Designing a minibinder for the XerC recombinase

The target is the tyrosine recombinase XerC from Bifidobacterium longum.

Target sequence: MSSTQFDGDIDSFVSYLKSNRGLSANTLKAYRADLTACLHLFELRGVTDLNEITLDDLRSWMAVESRDHARSSMARKTVAVRGFFAWAYEHGLTTTDPAATLMTPSIPSTLPAVLTESQAEQLLDVAEHAVATNQYKDDGGAAAAPGSGKAAGKTADKSADTVNRSEAPARADKRDNARVTAESQRNAAILELLYATGIRVAELVSMDIADIDFSNRTIKVTGKGNKQRVVPFGLPAQRALETWLEQGRPVLARTATDAVKSRAANALFLGARGGRIDQRIARDIVHRAAREAGVPDISPHALRHSAATHMLDGGADLREVQEMLGHSSLKTTQRYTHVSIEQLKNRYGQAFPRA

Starting binder, 84 residues: HLTPDEEIINKASMILQLVAAGIDQEDLAVLFYYTVIKKADLKQLDMVKDFKLQNVDKLEKDQQDFVYELVLRVMQDAQKRKSQ

Co-folded model of the target and the binder:
Amino acid sequence: MSSTQFDGDIDSFVSYLKSNRGLSANTLKAYRADLTACLHLFELRGVTDLNEITLDDLRSWMAVESRDHARSSMARKTVAVRGFFAWAYEHGLTTTDPAATLMTPSIPSTLPAVLTESQAEQLLDVAEHAVATNQYKDDGGAAAAPGSGKAAGKTADKSADTVNRSEAPARADKRDNARVTAESQRNAAILELLYATGIRVAELVSMDIADIDFSNRTIKVTGKGNKQRVVPFGLPAQRALETWLEQGRPVLARTATDAVKSRAANALFLGARGGRIDQRIARDIVHRAAREAGVPDISPHALRHSAATHMLDGGADLREVQEMLGHSSLKTTQRYTHVSIEQLKNRYGQAFPRA
Amino acid sequence: HLTPDEEIINKASMILQLVAAGIDQEDLAVLFYYTVIKKADLKQLDMVKDFKLQNVDKLEKDQQDFVYELVLRVMQDAQKRKSQ
């Protein structure tokens, strides 16, 4: 099976990984096997020097291997090969790293954009202003008629003469305005909650009213496998949620049939027909808010990443980030690798004396 | 309390520990890029690349692969900057 030509290089790499990366013996054995098979294939094609191997050669190897191997096995093989050539380049065995842009099948080649804190504020501010604008119109402020800069401020006369004829059309317009206001209140609450808590859109649309604890300003989130976690939120999200529950939700709930009302009675967020909101609608809300705010057009997943990024940059601890992102258990995490500040300071003292 | 160099290492360490917690690996890759790689200068990337974690061998095999993948992304980005 194995060729002896490159075995010395593979042995050196595996020894490096054991000493410097702490990988298990079983993992190292798997990497050795993967590298032996890969480099033997290239030897059979006439390769005698690692510098002869190109990115195109490695992509061809991946294509052949993917025919006969599961995705998880291909991910491991790809990491092993990428690691070997990165190590070879760093240690002078090759003049380039041909695997530098080789990507594992399980991780996207490009990462989604995240918003800056300022961009997130812009997005939330636009949603808040939309609520205020629609609430003003719904309360009988400036006329909402299209193209009517001249109507609202001048003479919105509510005299008896207009009551009879305009009442039927005014009632239809008021119901339309009430729905638009309610939807803007829902959208603001969705955006505030997604950003404040970093939850997934699937988790958000599955929430019930009882999952909110306003006393402690927390939500109970049900994730994969019916596992629950508690995530805190701040005052902006609380205010948006209260406005939605007190004013907007009743308006949308009235549009439902009796059967839909019964099924959606507990749902936190409702669609236009009064049923539990659909994930697609929640995604559209995020996309539209980003476009209206003039920030990068991002998905709810990218908004979640923005929230997690800002939380960690703000000094959140391990437990806070775990609760936001959804973890299995904190005690499980405590068994694994930890970098202590003491170890870090000792490392710096040895590597950078007088730093 | 923490110097900027210590902050980068601490963030890298926290994200690597989140691998053990079973956090979605795409989420962790994004977080690692934006809080560690993108924010680090070349010296800090070298420090992250060389930092030795304990108990990595106790992770599931796919988690060990992913931890190493994050290190490889640091090395890849550092190489790219050095060639510029």

Plausible as they may be, the structures and binding effects described here are all computed predictions, not measurements.

How would you describe the impact on binding of the binder substitutions D5F and R73Y? Positive, the prediction says. In the binder's helix 4, Arg73 only grazes the target, whereas Tyr73 rests against target Ile107 and Leu111 and hydrogen bonds to the backbone of Pro108. Tyrosine seems suited to this target loop, offering a ring for its nonpolar side chains and a hydroxyl for its backbone. In helix 1, binder Asp5 touches target Tyr348, but Phe5 finds no lasting partner. The contacts point to Tyr73, though the trial does not separate the two substitutions. Both are kept, and this variant becomes the working design.

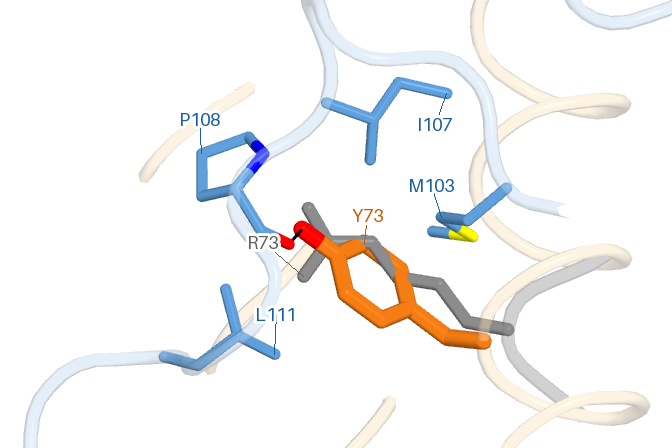
R73Y beside target Met103, Ile107, Pro108 and Leu111, with the old binder laid onto the new pose, the old side chain in gray, the new one in orange and the target residues in blue. Each close-up shows one of several predicted models, with close polar atoms joined by dashes; a bond that most other predictions lack is treated as absent in the text.

Is a variant with Q54K and D65E likely to gain or lose affinity for the target? It is predicted to lose affinity. Binder Gln54, in helix 3, hydrogen bonds to the backbone of target Arg21. Lys54 gives up that bond and sits near another positive charge, target Arg347. In helix 4, binder Glu65 still touches target Ser72, but trades the hydrogen bond that Asp65 makes there for packing and a backbone hydrogen bond at target Ala75. The lost bond and possible repulsion at position 54 are a reasonable explanation, without clearing D65E. Neither is kept.

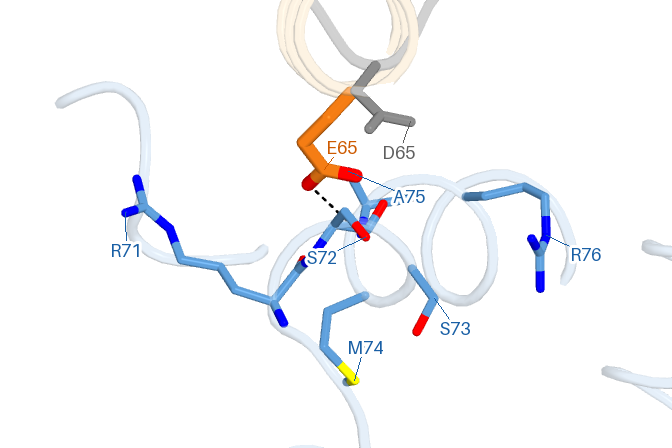
D65E with the target stretch from Arg71 to Arg76.

Is the target expected to be bound less tightly after M14K and D65E? Yes, far less tightly, according to the prediction. Binder Met14, in helix 1, lies against target Leu312, Asp317 and Leu318. Lys14 replaces all of this with a hydrogen bond to the backbone of target Ala316, and its charged tip is probably a poor match for the leucines. Binder Glu65 again touches target Ser72 without the hydrogen bond of Asp65, so it may share the blame. The working design stays as it is.

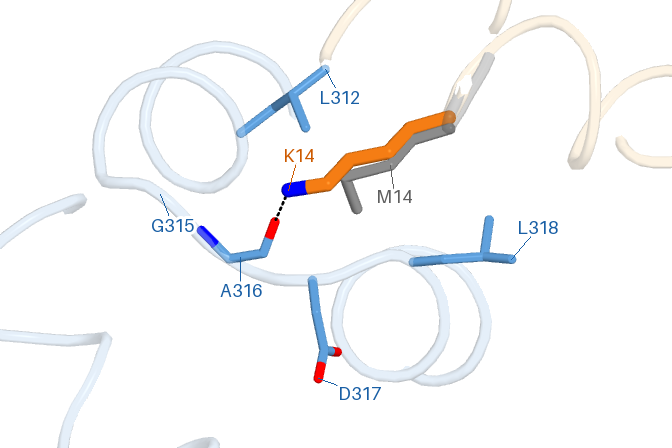
M14K among target Leu312, Ala316, Asp317 and Leu318.

Would a variant with Y33H and F51M be expected to bind less well than the working design? Yes, much weaker binding is predicted. Binder Tyr33, in helix 2, leans on target Leu111, and binder Phe51, in helix 3, on target Leu344. The variant cannot be placed reliably on the target, so there are no new contacts to compare. Histidine is smaller and more polar than tyrosine, and methionine more flexible than phenylalanine, so either might cover a leucine less well. Both are dropped.

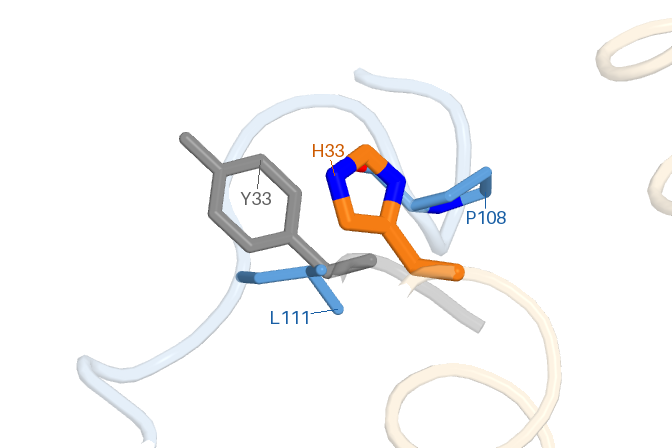
Y33H near target Pro108 and Leu111.

What impact would you expect A20S and Q54N to have on binding? A strongly negative one is predicted. Binder Ala20, in helix 1, has no stable partner, while Ser20 reaches target Tyr336. Binder Asn54 keeps the amide of Gln54 but is one carbon shorter. It loses the hydrogen bond to the backbone of target Arg21 and merely brushes Gly22 and Leu23. Reach may therefore matter at position 54, although the contacts do not readily explain so large a loss. The pair is set aside.

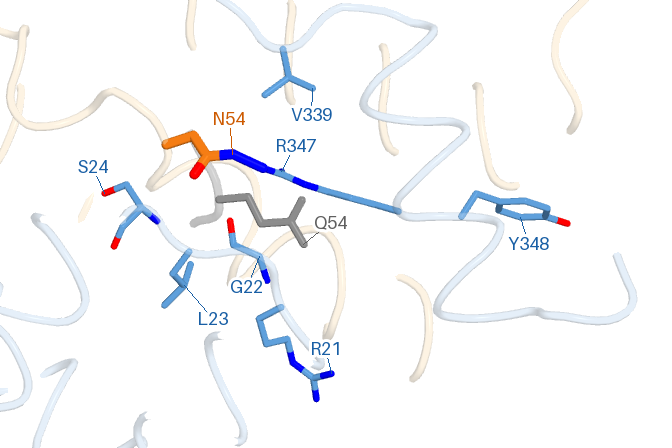
Q54N with target Arg21, Gly22, Leu23 and nearby residues.

Do I23K and L59V make a gain or a loss of affinity more likely? A large loss is predicted. Binder Ile23, in the loop between helices 1 and 2, nestles against target Leu325 and His327, while binder Leu59, in a later loop, makes no consistent contact. The variant yields no trustworthy bound arrangement, which leaves the cause uncertain. A charge placed where isoleucine supplies nonpolar packing is the likelier culprit. Neither substitution goes forward.

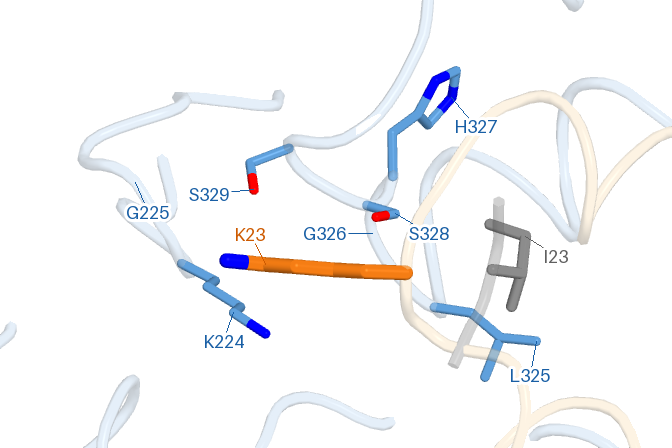
I23K near target Leu325, Gly326 and His327, with the variant laid onto the earlier design's pose.

Is the binder predicted to hold the target less tightly after Q54I and E60H? Yes, the computed binding is weaker. Binder Ile54 touches target Arg347, but its side chain cannot make the hydrogen bond that Gln54 gives to the backbone of target Arg21. In a binder loop, His60 meets target Gln334, where Glu60 has no regular partner. As with lysine and asparagine, losing the backbone bond at position 54 accompanies a poorer result, which suggests that the new contacts do not make up for it. The working design is unchanged.

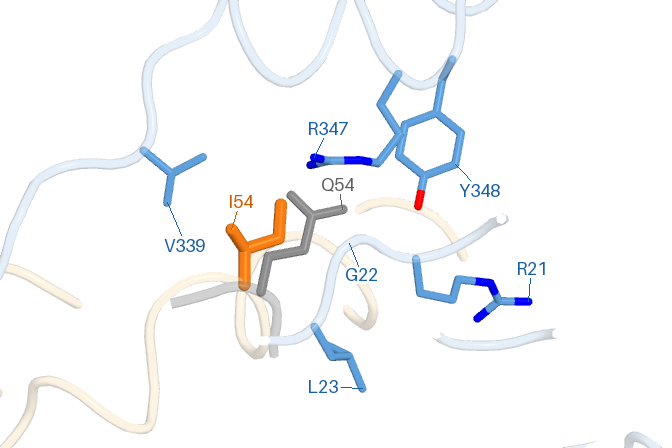
Q54I with target Arg21, Gly22, Arg347 and Tyr348.

Is weaker binding to be expected from S13E and L72I? Yes, it is predicted to be far weaker. Binder position 13, in helix 1, makes no sustained contact as either serine or glutamate. Binder Leu72, in helix 4, fits among target Ala75, Thr78, Val79 and Met103, and Ile72 retains only Met103. The binder also shifts on the target, and its Asp57 loses a hydrogen bond to target Ser24. Isoleucine branches closer to the backbone than leucine does, so this site may select for shape as well as nonpolar character. Both substitutions are discarded.

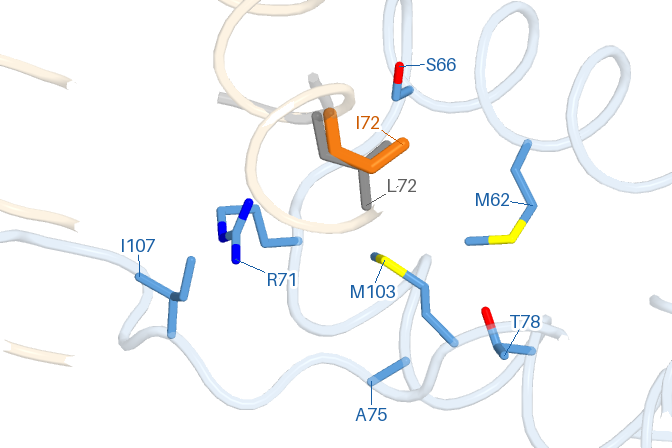
L72I among target Ala75, Thr78, Met103 and Ile107.

How would you describe the effect of M75Y and Q76D on binding? Strongly negative, by prediction. Both lie in the binder's helix 4, near target Arg82. Met75 packs against that arginine and hydrogen bonds to it through its own backbone, whereas Tyr75 keeps only the packing. Gln76 skims target Arg82, Met103 and Ser109, while Asp76 skims just Arg82 and forms no salt bridge despite its charge. The bulkier ring may disturb the local fit, but these modest changes explain the size of the loss only in part. Neither is retained.

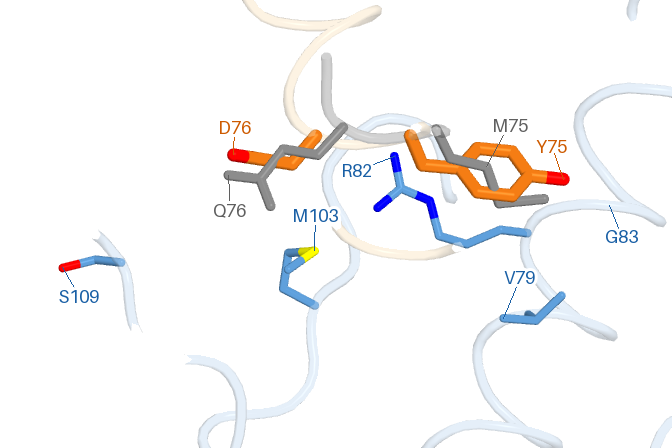
M75Y and Q76D with target Val79, Arg82, Gly83, Met103 and Ser109.

Is the variant with Q54R and M75E likely to gain or lose affinity? It is predicted to gain affinity. Binder Arg54 preserves the hydrogen bond of Gln54 to the backbone of target Arg21 and adds packing against Gly22. Since arginine is positive too, charge alone is unlikely to explain the earlier result with lysine. Binder Glu75 still lies against target Arg82, and a salt bridge takes the place of the backbone hydrogen bond of Met75. Either substitution or both could supply the gain, which comes even though binder Tyr73 loses its hydrogen bond to target Pro108. Both join D5F and R73Y in the working design.

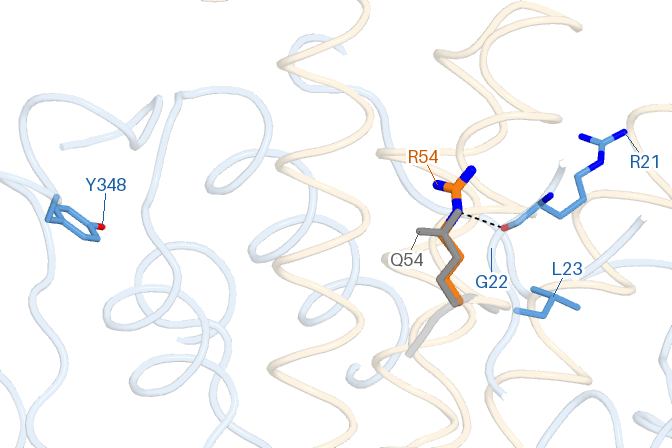
Q54R beside target Arg21, Gly22, Leu23 and Tyr348.

Is the target expected to be held less tightly after Y33L and D65I? Yes, much less tightly, as modelled. In the working design, binder Tyr33 contacts target Leu111 and binder Asp65 contacts target Ser72. No dependable placement emerges for the variant, so its contacts cannot explain the result. Leucine may lack the broad face that tyrosine offers, and a branched nonpolar isoleucine may sit poorly beside serine. Both are left behind.

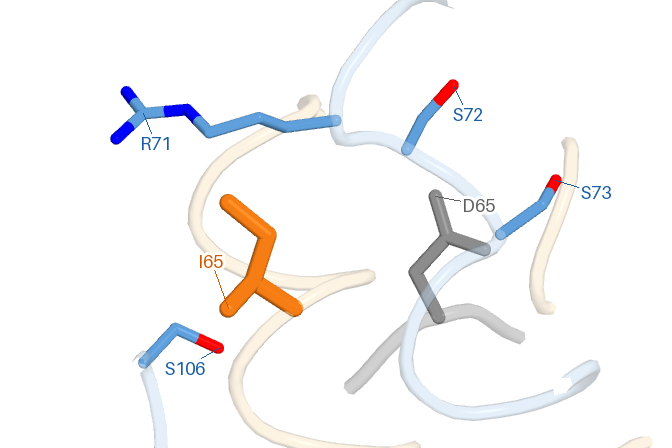
D65I near target Arg71, Ser72, Ser73 and Ser106, with the variant laid onto the earlier design's pose.

Would a variant with I23F and L72D be predicted to bind less well than the working design? Yes, far weaker binding is expected. Binder Phe23 keeps the contacts of Ile23 with target Leu325 and His327 and adds Gln322 and Gly326. Binder Asp72 gains a salt bridge to target Arg82 and a hydrogen bond to Thr104, and still touches Ile107, but it abandons target Ala75, Thr78, Val79 and Met103. The new polar bonds probably cannot repay the loss of leucine's packing, a reading that agrees with the L72I trial. The pair is not adopted.

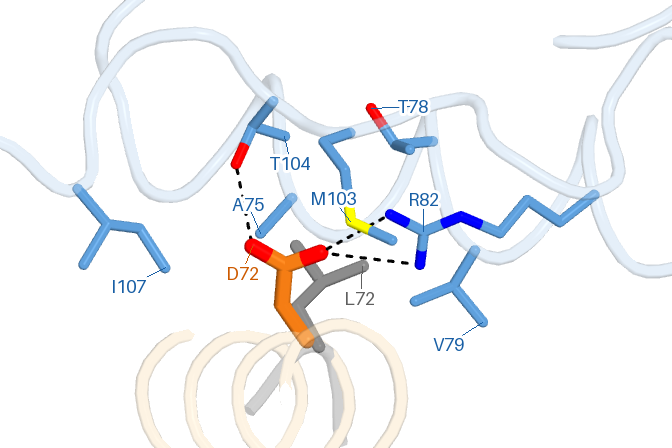
L72D with target Ala75, Thr78, Val79, Arg82, Met103, Thr104 and Ile107.

What is the likely impact of D27G and L31E on binding? The predicted impact is large and negative. In the binder's helix 2, Asp27 forms a salt bridge with target Arg304 and a hydrogen bond with His305, while binder Leu31 covers target Ala308, Thr309 and Leu312. Gly27 scarcely reaches His305, and Glu31 makes only glancing contact with Thr309. The binder shifts, and its Met14, Leu18 and Ile23 each lose some packing. Removing a charge pair and a nonpolar anchor together probably unseats the helix, which glycine may also destabilize. The working design stands.

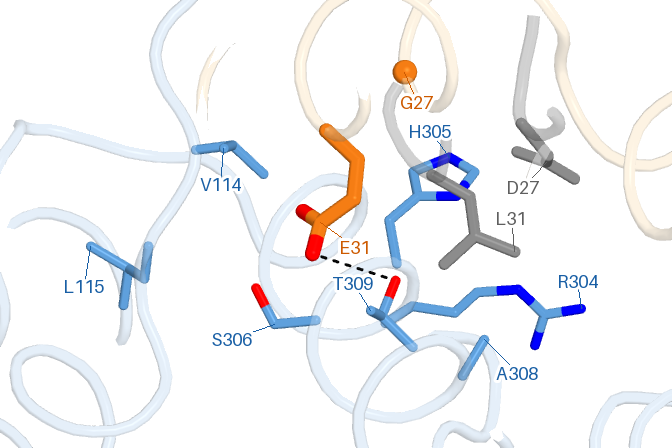
L31E and D27G facing target Arg304, His305, Ala308 and Thr309.

Would you judge E26W and Y34W likely to raise or lower affinity? They are predicted to lower it. Both sit in the binder's helix 2. Glu26 hardly meets target His305, whereas Trp26 spreads over target Pro108, Leu111 and Pro112. Binder Trp34 keeps the hydrogen bond of Tyr34 to the backbone of target Pro112 and its packing against Val114, and adds Ala113. These contacts do not explain the loss, a reminder that touching more of the target need not improve a design. Neither substitution is kept.

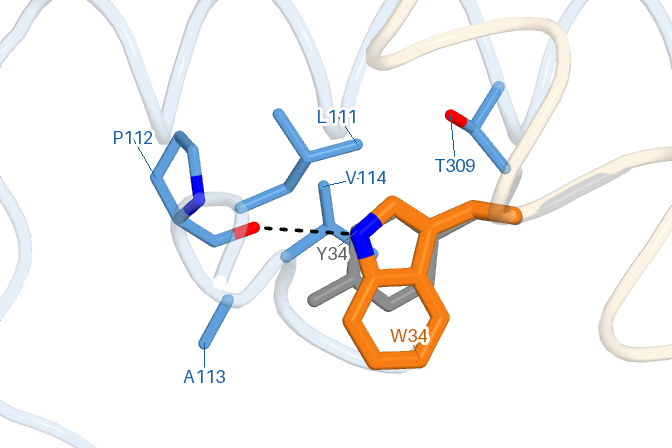
Y34W beside target Leu111, Pro112, Ala113, Val114 and Thr309.

The best design overall carries D5F, Q54R, R73Y and M75E. It is predicted to bind far better than the starting binder, and its interface is modelled with confidence.

Final sequence: HLTPFEEIINKASMILQLVAAGIDQEDLAVLFYYTVIKKADLKQLDMVKDFKLRNVDKLEKDQQDFVYELVLYVEQDAQKRKSQ

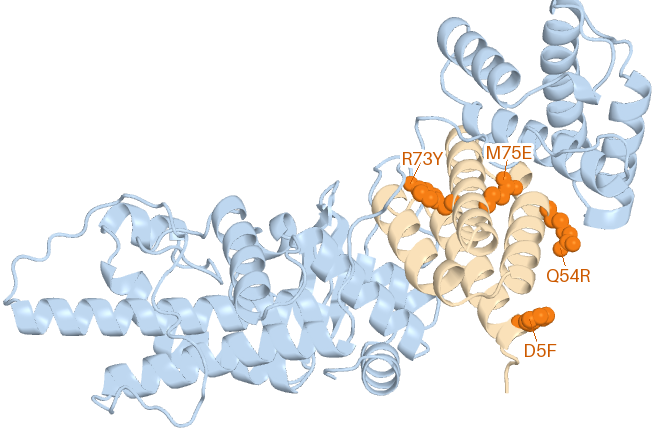
The whole final complex, with the target in pale blue, the binder in pale orange and the side chains that differ from the start as orange spheres.

For this target, the predictions favor well-fitted nonpolar side chains flanked by specific polar bonds, though every trial pairs two substitutions and each single preference is an inference. In the binder's first half, they favor Met14 and Leu31 around target Leu312, a nonpolar Ile23 against target Leu325, and an acidic Asp27 at target Arg304 and His305. Binder Tyr33 and Tyr34 suit the target loop from Leu111 to Val114.

In the binder's second half, they favor a long hydrogen bond donor, Arg54 or Gln54, that reaches the backbone of target Arg21. Along helix 4 they favor Asp65 beside target Ser72, Leu72 in the patch around target Val79 and Met103, Tyr73 on target Ile107 and Leu111, and Glu75 paired with target Arg82. They argue against charges at binder positions 14, 23, 31 and 72, against giving up Tyr33 or the backbone bond at position 54, and against assuming that a similar or larger side chain will serve as well.